Engineer: The site on this HIT family protein from Actinomycetaceae mixes hydrophobic side chains with charged residues and loop backbone. A binder has to cover the greasy parts without stranding the polar ones.

The target is: MSTIFTRIIAGEIPGEFCWKDDICVAFADINPITPGHVLLVPRREVENYWDAPTDELQHLMKVAQIIGRAQRQAFGAERSCLSIAGFDVPHLHLHLIPANSMEDIKFAHAQPATAEEIATSMQTLRQAIAAQGYAREAEASA

The starting minibinder, 76 residues long, is: GIEFTEAQVEAYARRVREFIREYRRNRESGDTAASEALRRELAGEYKALSPDSQARVRALVAYLGMGYALYLIIYN

Modelled complex:
Amino acid sequence: MSTIFTRIIAGEIPGEFCWKDDICVAFADINPITPGHVLLVPRREVENYWDAPTDELQHLMKVAQIIGRAQRQAFGAERSCLSIAGFDVPHLHLHLIPANSMEDIKFAHAQPATAEEIATSMQTLRQAIAAQGYAREAEASA
Amino acid sequence: GIEFTEAQVEAYARRVREFIREYRRNRESGDTAASEALRRELAGEYKALSPDSQARVRALVAYLGMGYALYLIIYN
Repeated sequence: MSTIFTRIIAGEIPGEFCWKDDICVAFADINPITPGHVLLVPRREVENYWDAPTDELQHLMKVAQIIGRAQRQAFGAERSCLSIAGFDVPHLHLHLIPANSMEDIKFAHAQPATAEEIATSMQTLRQAIAAQGYAREAEASA
Repeated sequence: GIEFTEAQVEAYARRVREFIREYRRNRESGDTAASEALRRELAGEYKALSPDSQARVRALVAYLGMGYALYLIIYN
């Protein structure tokens, strides 16, 4: 009973990635609140962060830091906002959102993006991640 | 493709929310029959829609925070 995120990770369902490593991946939200909004997802099917192995949570936060710096550089965003909700998919995912105000973390502002818009934002984000020295993780996701 | 009225788009979105509830209940119980039946109905209806009506469904579902539930419906 794989979650939809496991199927995206496996390549069974389309996703545009900006990070891949042995523990986790990051890919574009199909309904971004702002350009560059991504989901950081552990490969392990765990629903809630309070049930995840501590070392994997620590790794997720390290990757979130890398991606957040890249989001600020790539999109000129004032902040990278991080949230965990999980009401719709029972697979742990961290929202990382380039943001300039509280409006940029409200799901009421999420809109479907075209494939071209997502491809452009993810290419820009991958380049910023690579510039921090993580070209392997960013290129494996392209 | 079939054109949905605004009321039909809203009704579809309510059924997507019901699917989320059934899907979570069924994952806990191991009985997937109800959620899978609803998924198949919603997927079939979505595939029959015109591109414009599909886009309107996607927009409302995204606004309501249910975008990946719809993705699960149509790619499962």

Analyst: None of these binders has been made or tested; structures and binding effects alike are predictions.

Engineer: Binder Ala62 rests against target Asn31 and Pro112, and binder Tyr75 against target Ile13 and Pro14. Should I expect Ala62Trp + Tyr75Met to boost binding?

Analyst: No, expect a decline. The candidate cannot be placed reliably, so contacts offer no explanation. The starting design remains the incumbent.

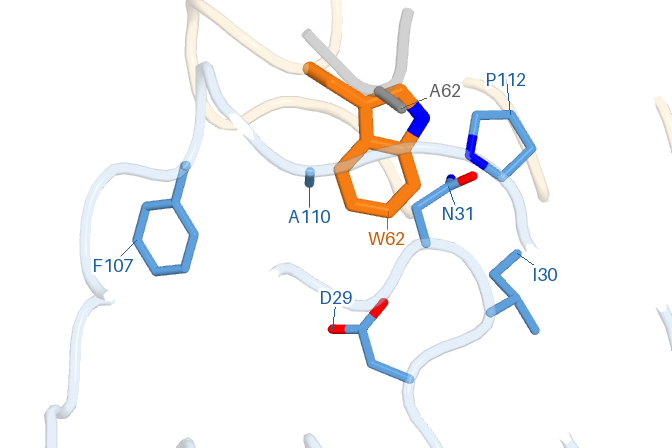
Ala62Trp, old side chain gray and new orange, with target residues including Asn31 and Pro112 in blue. Dashes in these pictures mark polar contacts in a single prediction; the description keeps to bonds found in a majority of the models.

Engineer: Binder Tyr23, in helix 1, touches target Pro90. Characterise the outcome of Tyr23Arg.

Analyst: Improved predicted binding, making this the incumbent. Arginine meets target Met1 and hydrogen-bonds to the Ser2 backbone. A flexible hydrogen-bond donor may suit the backbone here.

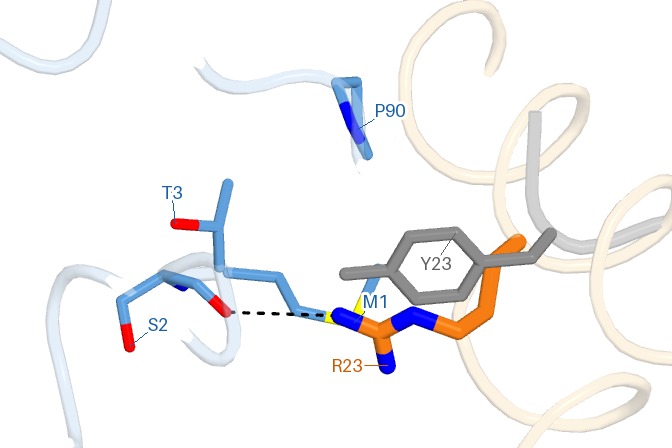
Tyr23Arg with target Met1, Ser2, Thr3 and Pro90.

Engineer: In binder helix 4, Leu72 touches target Ile4, while Tyr75 covers target Ile13 and Pro14. Does Leu72Glu + Tyr75Ser push affinity up or down?

Analyst: Up, by prediction, and both carry forward. Glutamate still touches target Ile4, and serine keeps Ile13. Polar residues may suit partly exposed positions, but neither substitution earns the credit alone.

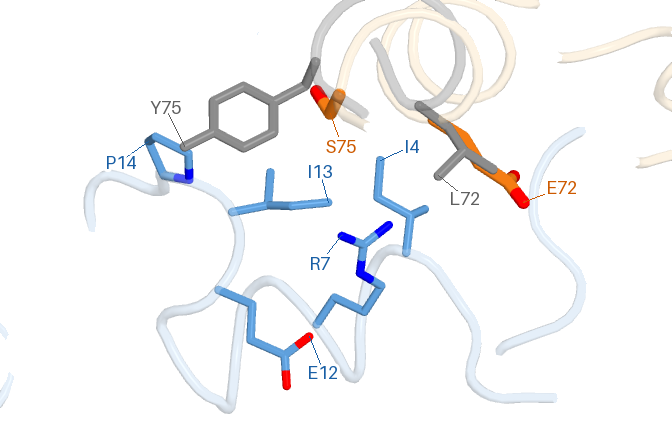
Leu72Glu + Tyr75Ser with target Ile4, Arg7, Ile13 and Pro14.

Engineer: Binder Arg27 lies against target Pro90, and binder Ala62 against target Asn31 and Pro112. Is binding lost with Arg27Lys + Ala62Ser?

Analyst: Yes, predicted binding declines sharply. Lysine forms a salt bridge with target Glu47, and serine keeps alanine's contacts while hydrogen-bonding to the target's Ala110 backbone. These apparent gains leave the decline unexplained.

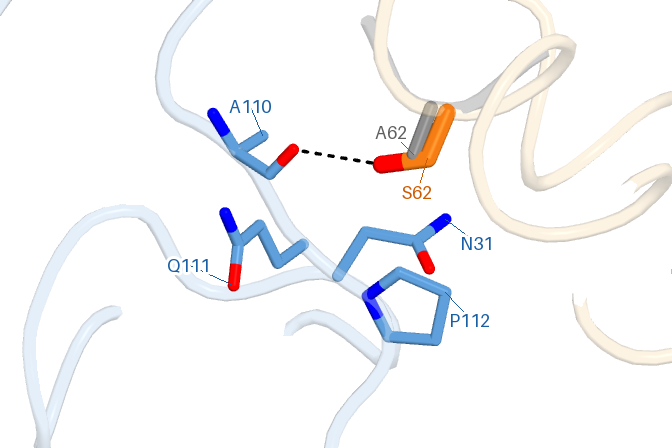
Ala62Ser with target Asn31, Ala110 and Pro112.

Engineer: Binder Arg58 and Met66 only graze target Pro112 and Asp88, respectively. Should I expect a boost from Arg58Leu + Met66Asn?

Analyst: No, expect a decline. Both contacts stay marginal. Asparagine's poor helix-forming tendency might matter, though its effect is not isolated.

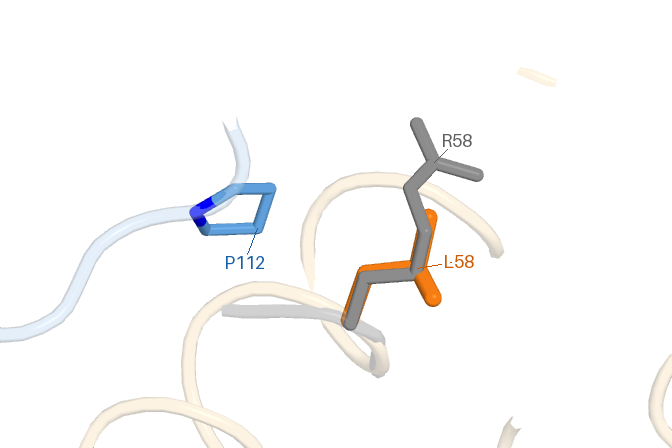
Arg58Leu with target Pro112.

Engineer: Binder Thr32, in helix 2, contacts target Met1. How would you characterise Thr32Val?

Analyst: Essentially unchanged predicted binding, so the incumbent stays. Valine only brushes that methionine, suggesting the contact matters little.

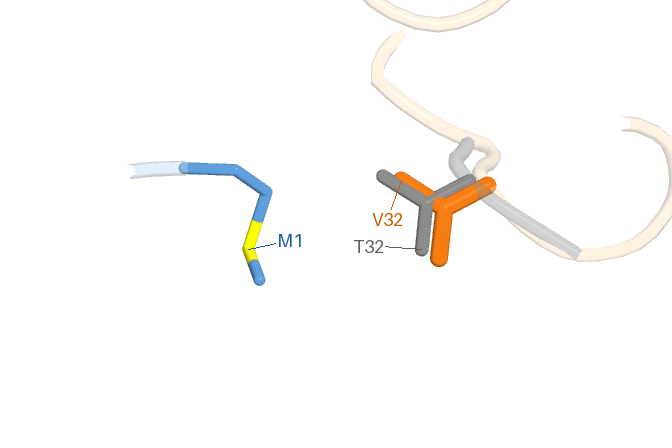
Thr32Val with target Met1.

Engineer: Binder Ser75 sits against target Ile13. I'd welcome your opinion on which way Ser75Thr moves affinity.

Analyst: Down, as modelled. Threonine scarcely reaches that isoleucine. Its branched side chain may fit this helix end less comfortably.

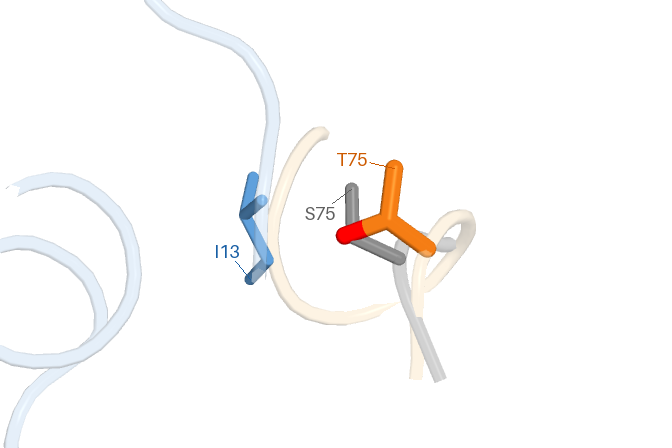
Ser75Thr with target Ile13.

Engineer: Binder Glu72 leans on target Ile4. Is binding lost with Glu72Lys?

Analyst: Yes, a large loss is predicted, with no dependable bound arrangement. Since leucine and glutamate are both accommodated, positive charge may be the problem.

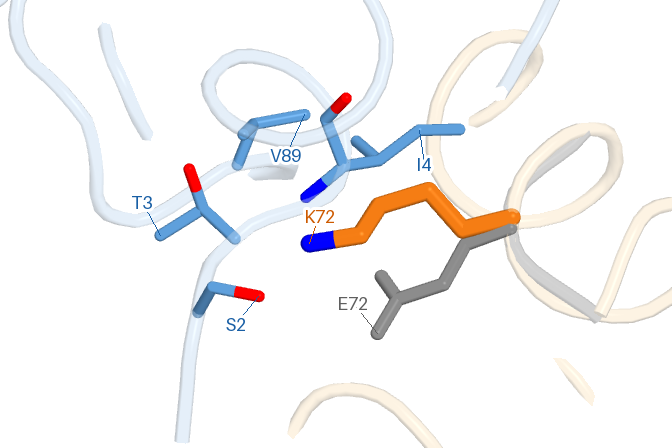
Glu72Lys, laid onto the earlier design's pose, with target Ser2, Thr3, Ile4 and Val89.

Engineer: Binder Arg23 now hydrogen-bonds to the target's Asp88 backbone, and binder Gly67 skims target Ile30, Asn31 and Asp88. Should Arg23Trp + Gly67His boost binding?

Analyst: No, expect a steep decline. Tryptophan covers target Met1, Ser2, Thr3 and Pro90; histidine hydrogen-bonds to target Asp29 and touches Asn31 and Phe107. But binder Ala62 and Ser75 lose their packing, so the added bulk may displace the binder.

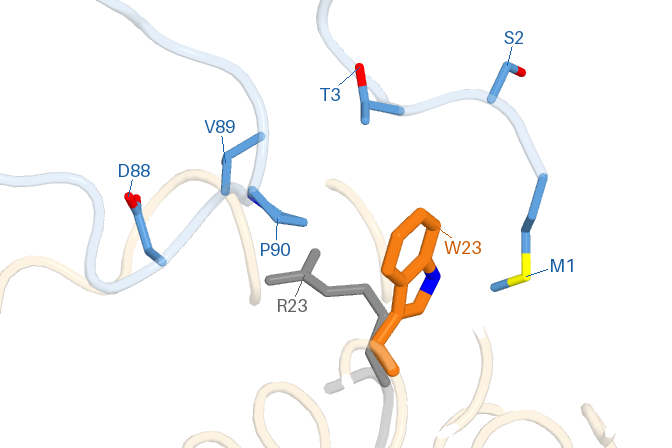
Arg23Trp with target Met1, Ser2, Thr3, Asp88 and Pro90.

Engineer: Binder Tyr68 nestles among target Phe5, Ile8, Asp29, Ile30, Leu39 and Val89, hydrogen-bonding to the Ala28 and Ile30 backbone. Binder Arg23 holds the target's Asp88 backbone. Characterise Arg23Gln + Tyr68Ala.

Analyst: Severely impaired binding is predicted, and no trustworthy complex emerges. Alanine can neither fill tyrosine's hydrophobic pocket nor replace its hydroxyl. That is a plausible cause, although losing the arginine may contribute.

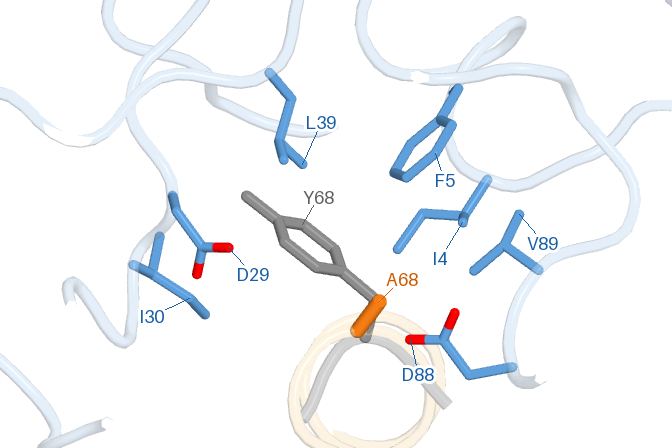
Tyr68Ala with target Phe5, Asp29, Ile30 and Leu39.

Engineer: Binder Tyr63 touches target Ala108. Binder Tyr71 contacts target Ile4, Ile13 and Ile30 and hydrogen-bonds to the Pro14 backbone. Does Tyr63Arg + Tyr71Leu send affinity up or down?

Analyst: Up, in the prediction, and both join the incumbent. Arginine keeps target Ala108, while leucine retains Ile4 and Ile30. An aliphatic side chain may fit those isoleucines well, but either substitution could drive the gain.

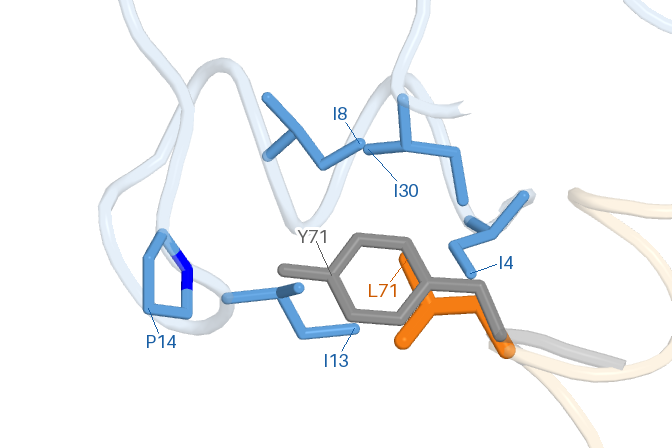
Tyr71Leu with target Ile4, Ile13, Pro14 and Ile30.

Engineer: Binder Arg27 now pairs with target Glu47 and touches Pro90; binder Ala62 still meets target Asn31 and Pro112. Is binding lost with Arg27Lys + Ala62Lys?

Analyst: Yes, computed binding falls a long way. The salt bridge survives, but neither lysine keeps its proline contact, and binder Ser75 leaves target Ile13. Preserving charge seems insufficient when the fit changes.

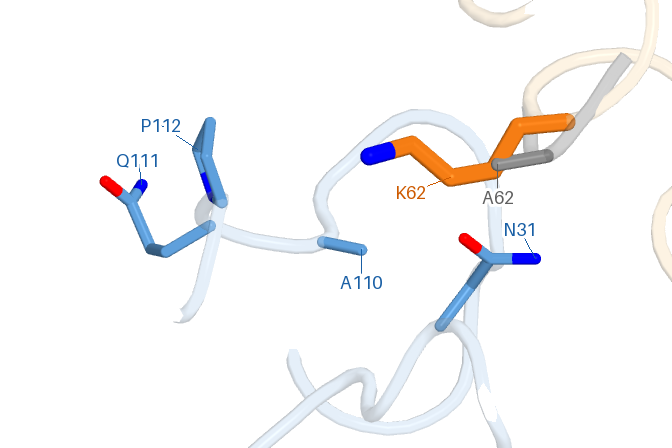
Ala62Lys with target Asn31, Ala110 and Pro112.

Engineer: Binder Glu10 and Ala34, in helices 1 and 2, make no lasting target contact. Should I expect Glu10Arg + Ala34Arg to help?

Analyst: No, expect little change, and the incumbent stands. Neither arginine engages the target consistently, which is probably why.

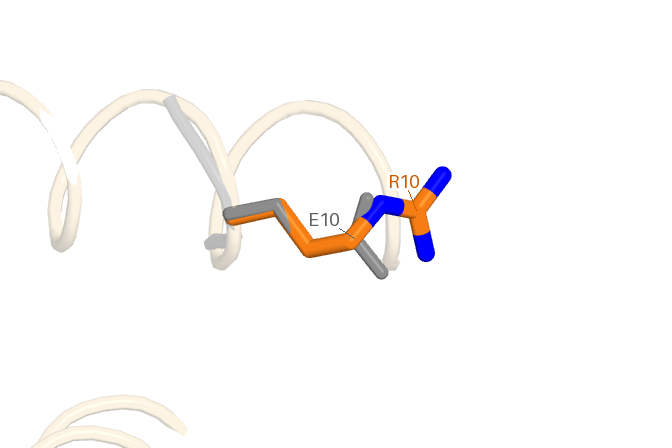
Glu10Arg, with no target residue close enough to draw.

Engineer: Binder Ala59 grazes target Pro112, while binder Ser75 touches target Ile13 and hydrogen-bonds through its own backbone to target Arg7. Characterise Ala59Leu + Ser75Leu.

Analyst: Impaired binding, as modelled. The leucines settle against target Pro112 and Ile13, and binder Arg63 gains hydrogen bonds to target backbone. However, binder Ala62 loses target Pro112 and binder Glu72 loses target Ile4, suggesting that larger side chains disturb their neighbours.

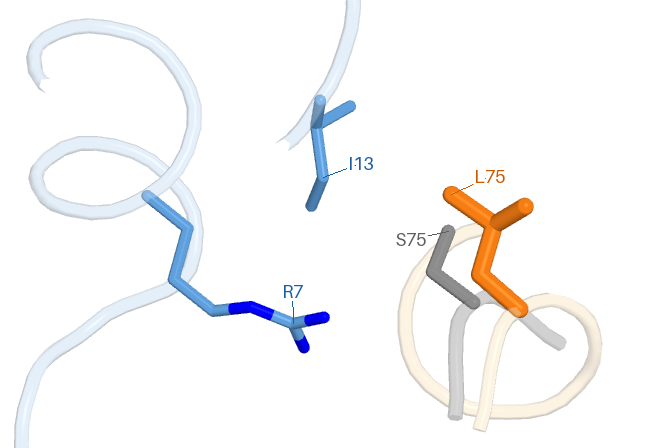
Ser75Leu with target Arg7 and Ile13.

Engineer: Binder Ala69 hardly reaches target Asp88. In your opinion, does Ala69Thr raise or lower affinity?

Analyst: Neither, it seems from the prediction, so alanine stays. Threonine hydrogen-bonds with that aspartate, but binder Ser75 loses target Ile13. The changes may offset each other.

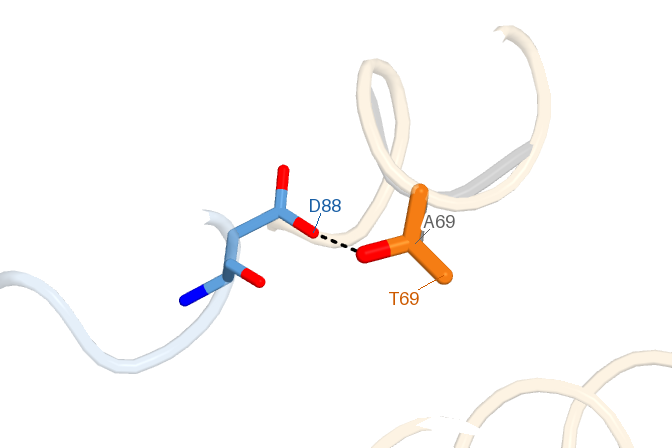
Ala69Thr with target Asp88.

Engineer: Binder Tyr12 and Ile74, in helices 1 and 4, lack persistent target contacts. Is binding lost with Tyr12Phe + Ile74Thr?

Analyst: No, it is predicted to be roughly preserved, probably because neither replacement engages the target either. The incumbent stays.

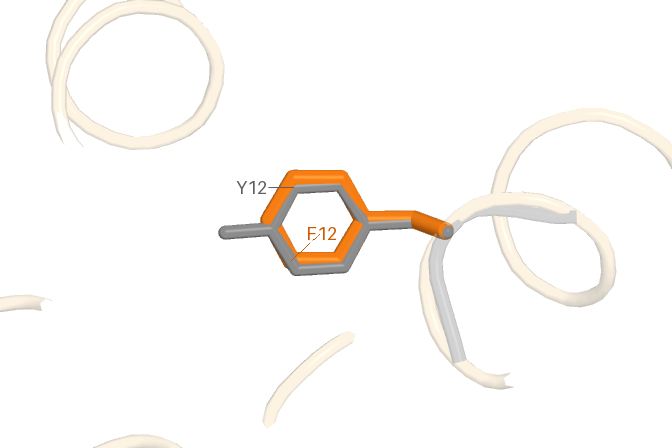
Tyr12Phe, with no target residue near enough to show.

Engineer: Which design is best overall?

Analyst: The one carrying Tyr23Arg + Tyr63Arg + Tyr71Leu + Leu72Glu + Tyr75Ser. It is predicted to bind far better than the start, with a confidently modelled interface.

Its sequence is: GIEFTEAQVEAYARRVREFIRERRRNRESGDTAASEALRRELAGEYKALSPDSQARVRALVARLGMGYALLEIISN

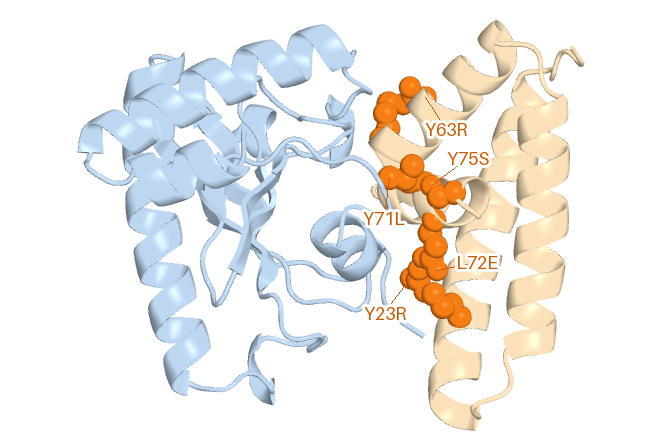
The final complex, target pale blue and binder pale orange, with side chains that differ from the start as orange spheres.

Engineer: What does this target want from a binder?

Analyst: The predictions favor a hydrophobic centre on binder helix 4: Tyr68 fills a pocket while bonding to target backbone, and Leu71 meets target Ile4 and Ile30. Beside these, they favor acidic Glu72 and small, polar Ser75.

On binder helix 1, the favored design uses arginines: Arg23 reaches the target's Asp88 backbone, while Arg24 and Arg27 pair with target Glu47. On helix 3, compact Ala62 fits against target Asn31 and Pro112, and Arg63 rests on target Ala108.

The predictions argue directly against lysine at binder position 72 and threonine at 75. Evidence from paired substitutions, which is less certain, also discourages removing Tyr68, enlarging Ala62 or Gly67, and putting lysine at 27. Extra contacts alone do not promise better predicted binding, especially when they cost existing packing.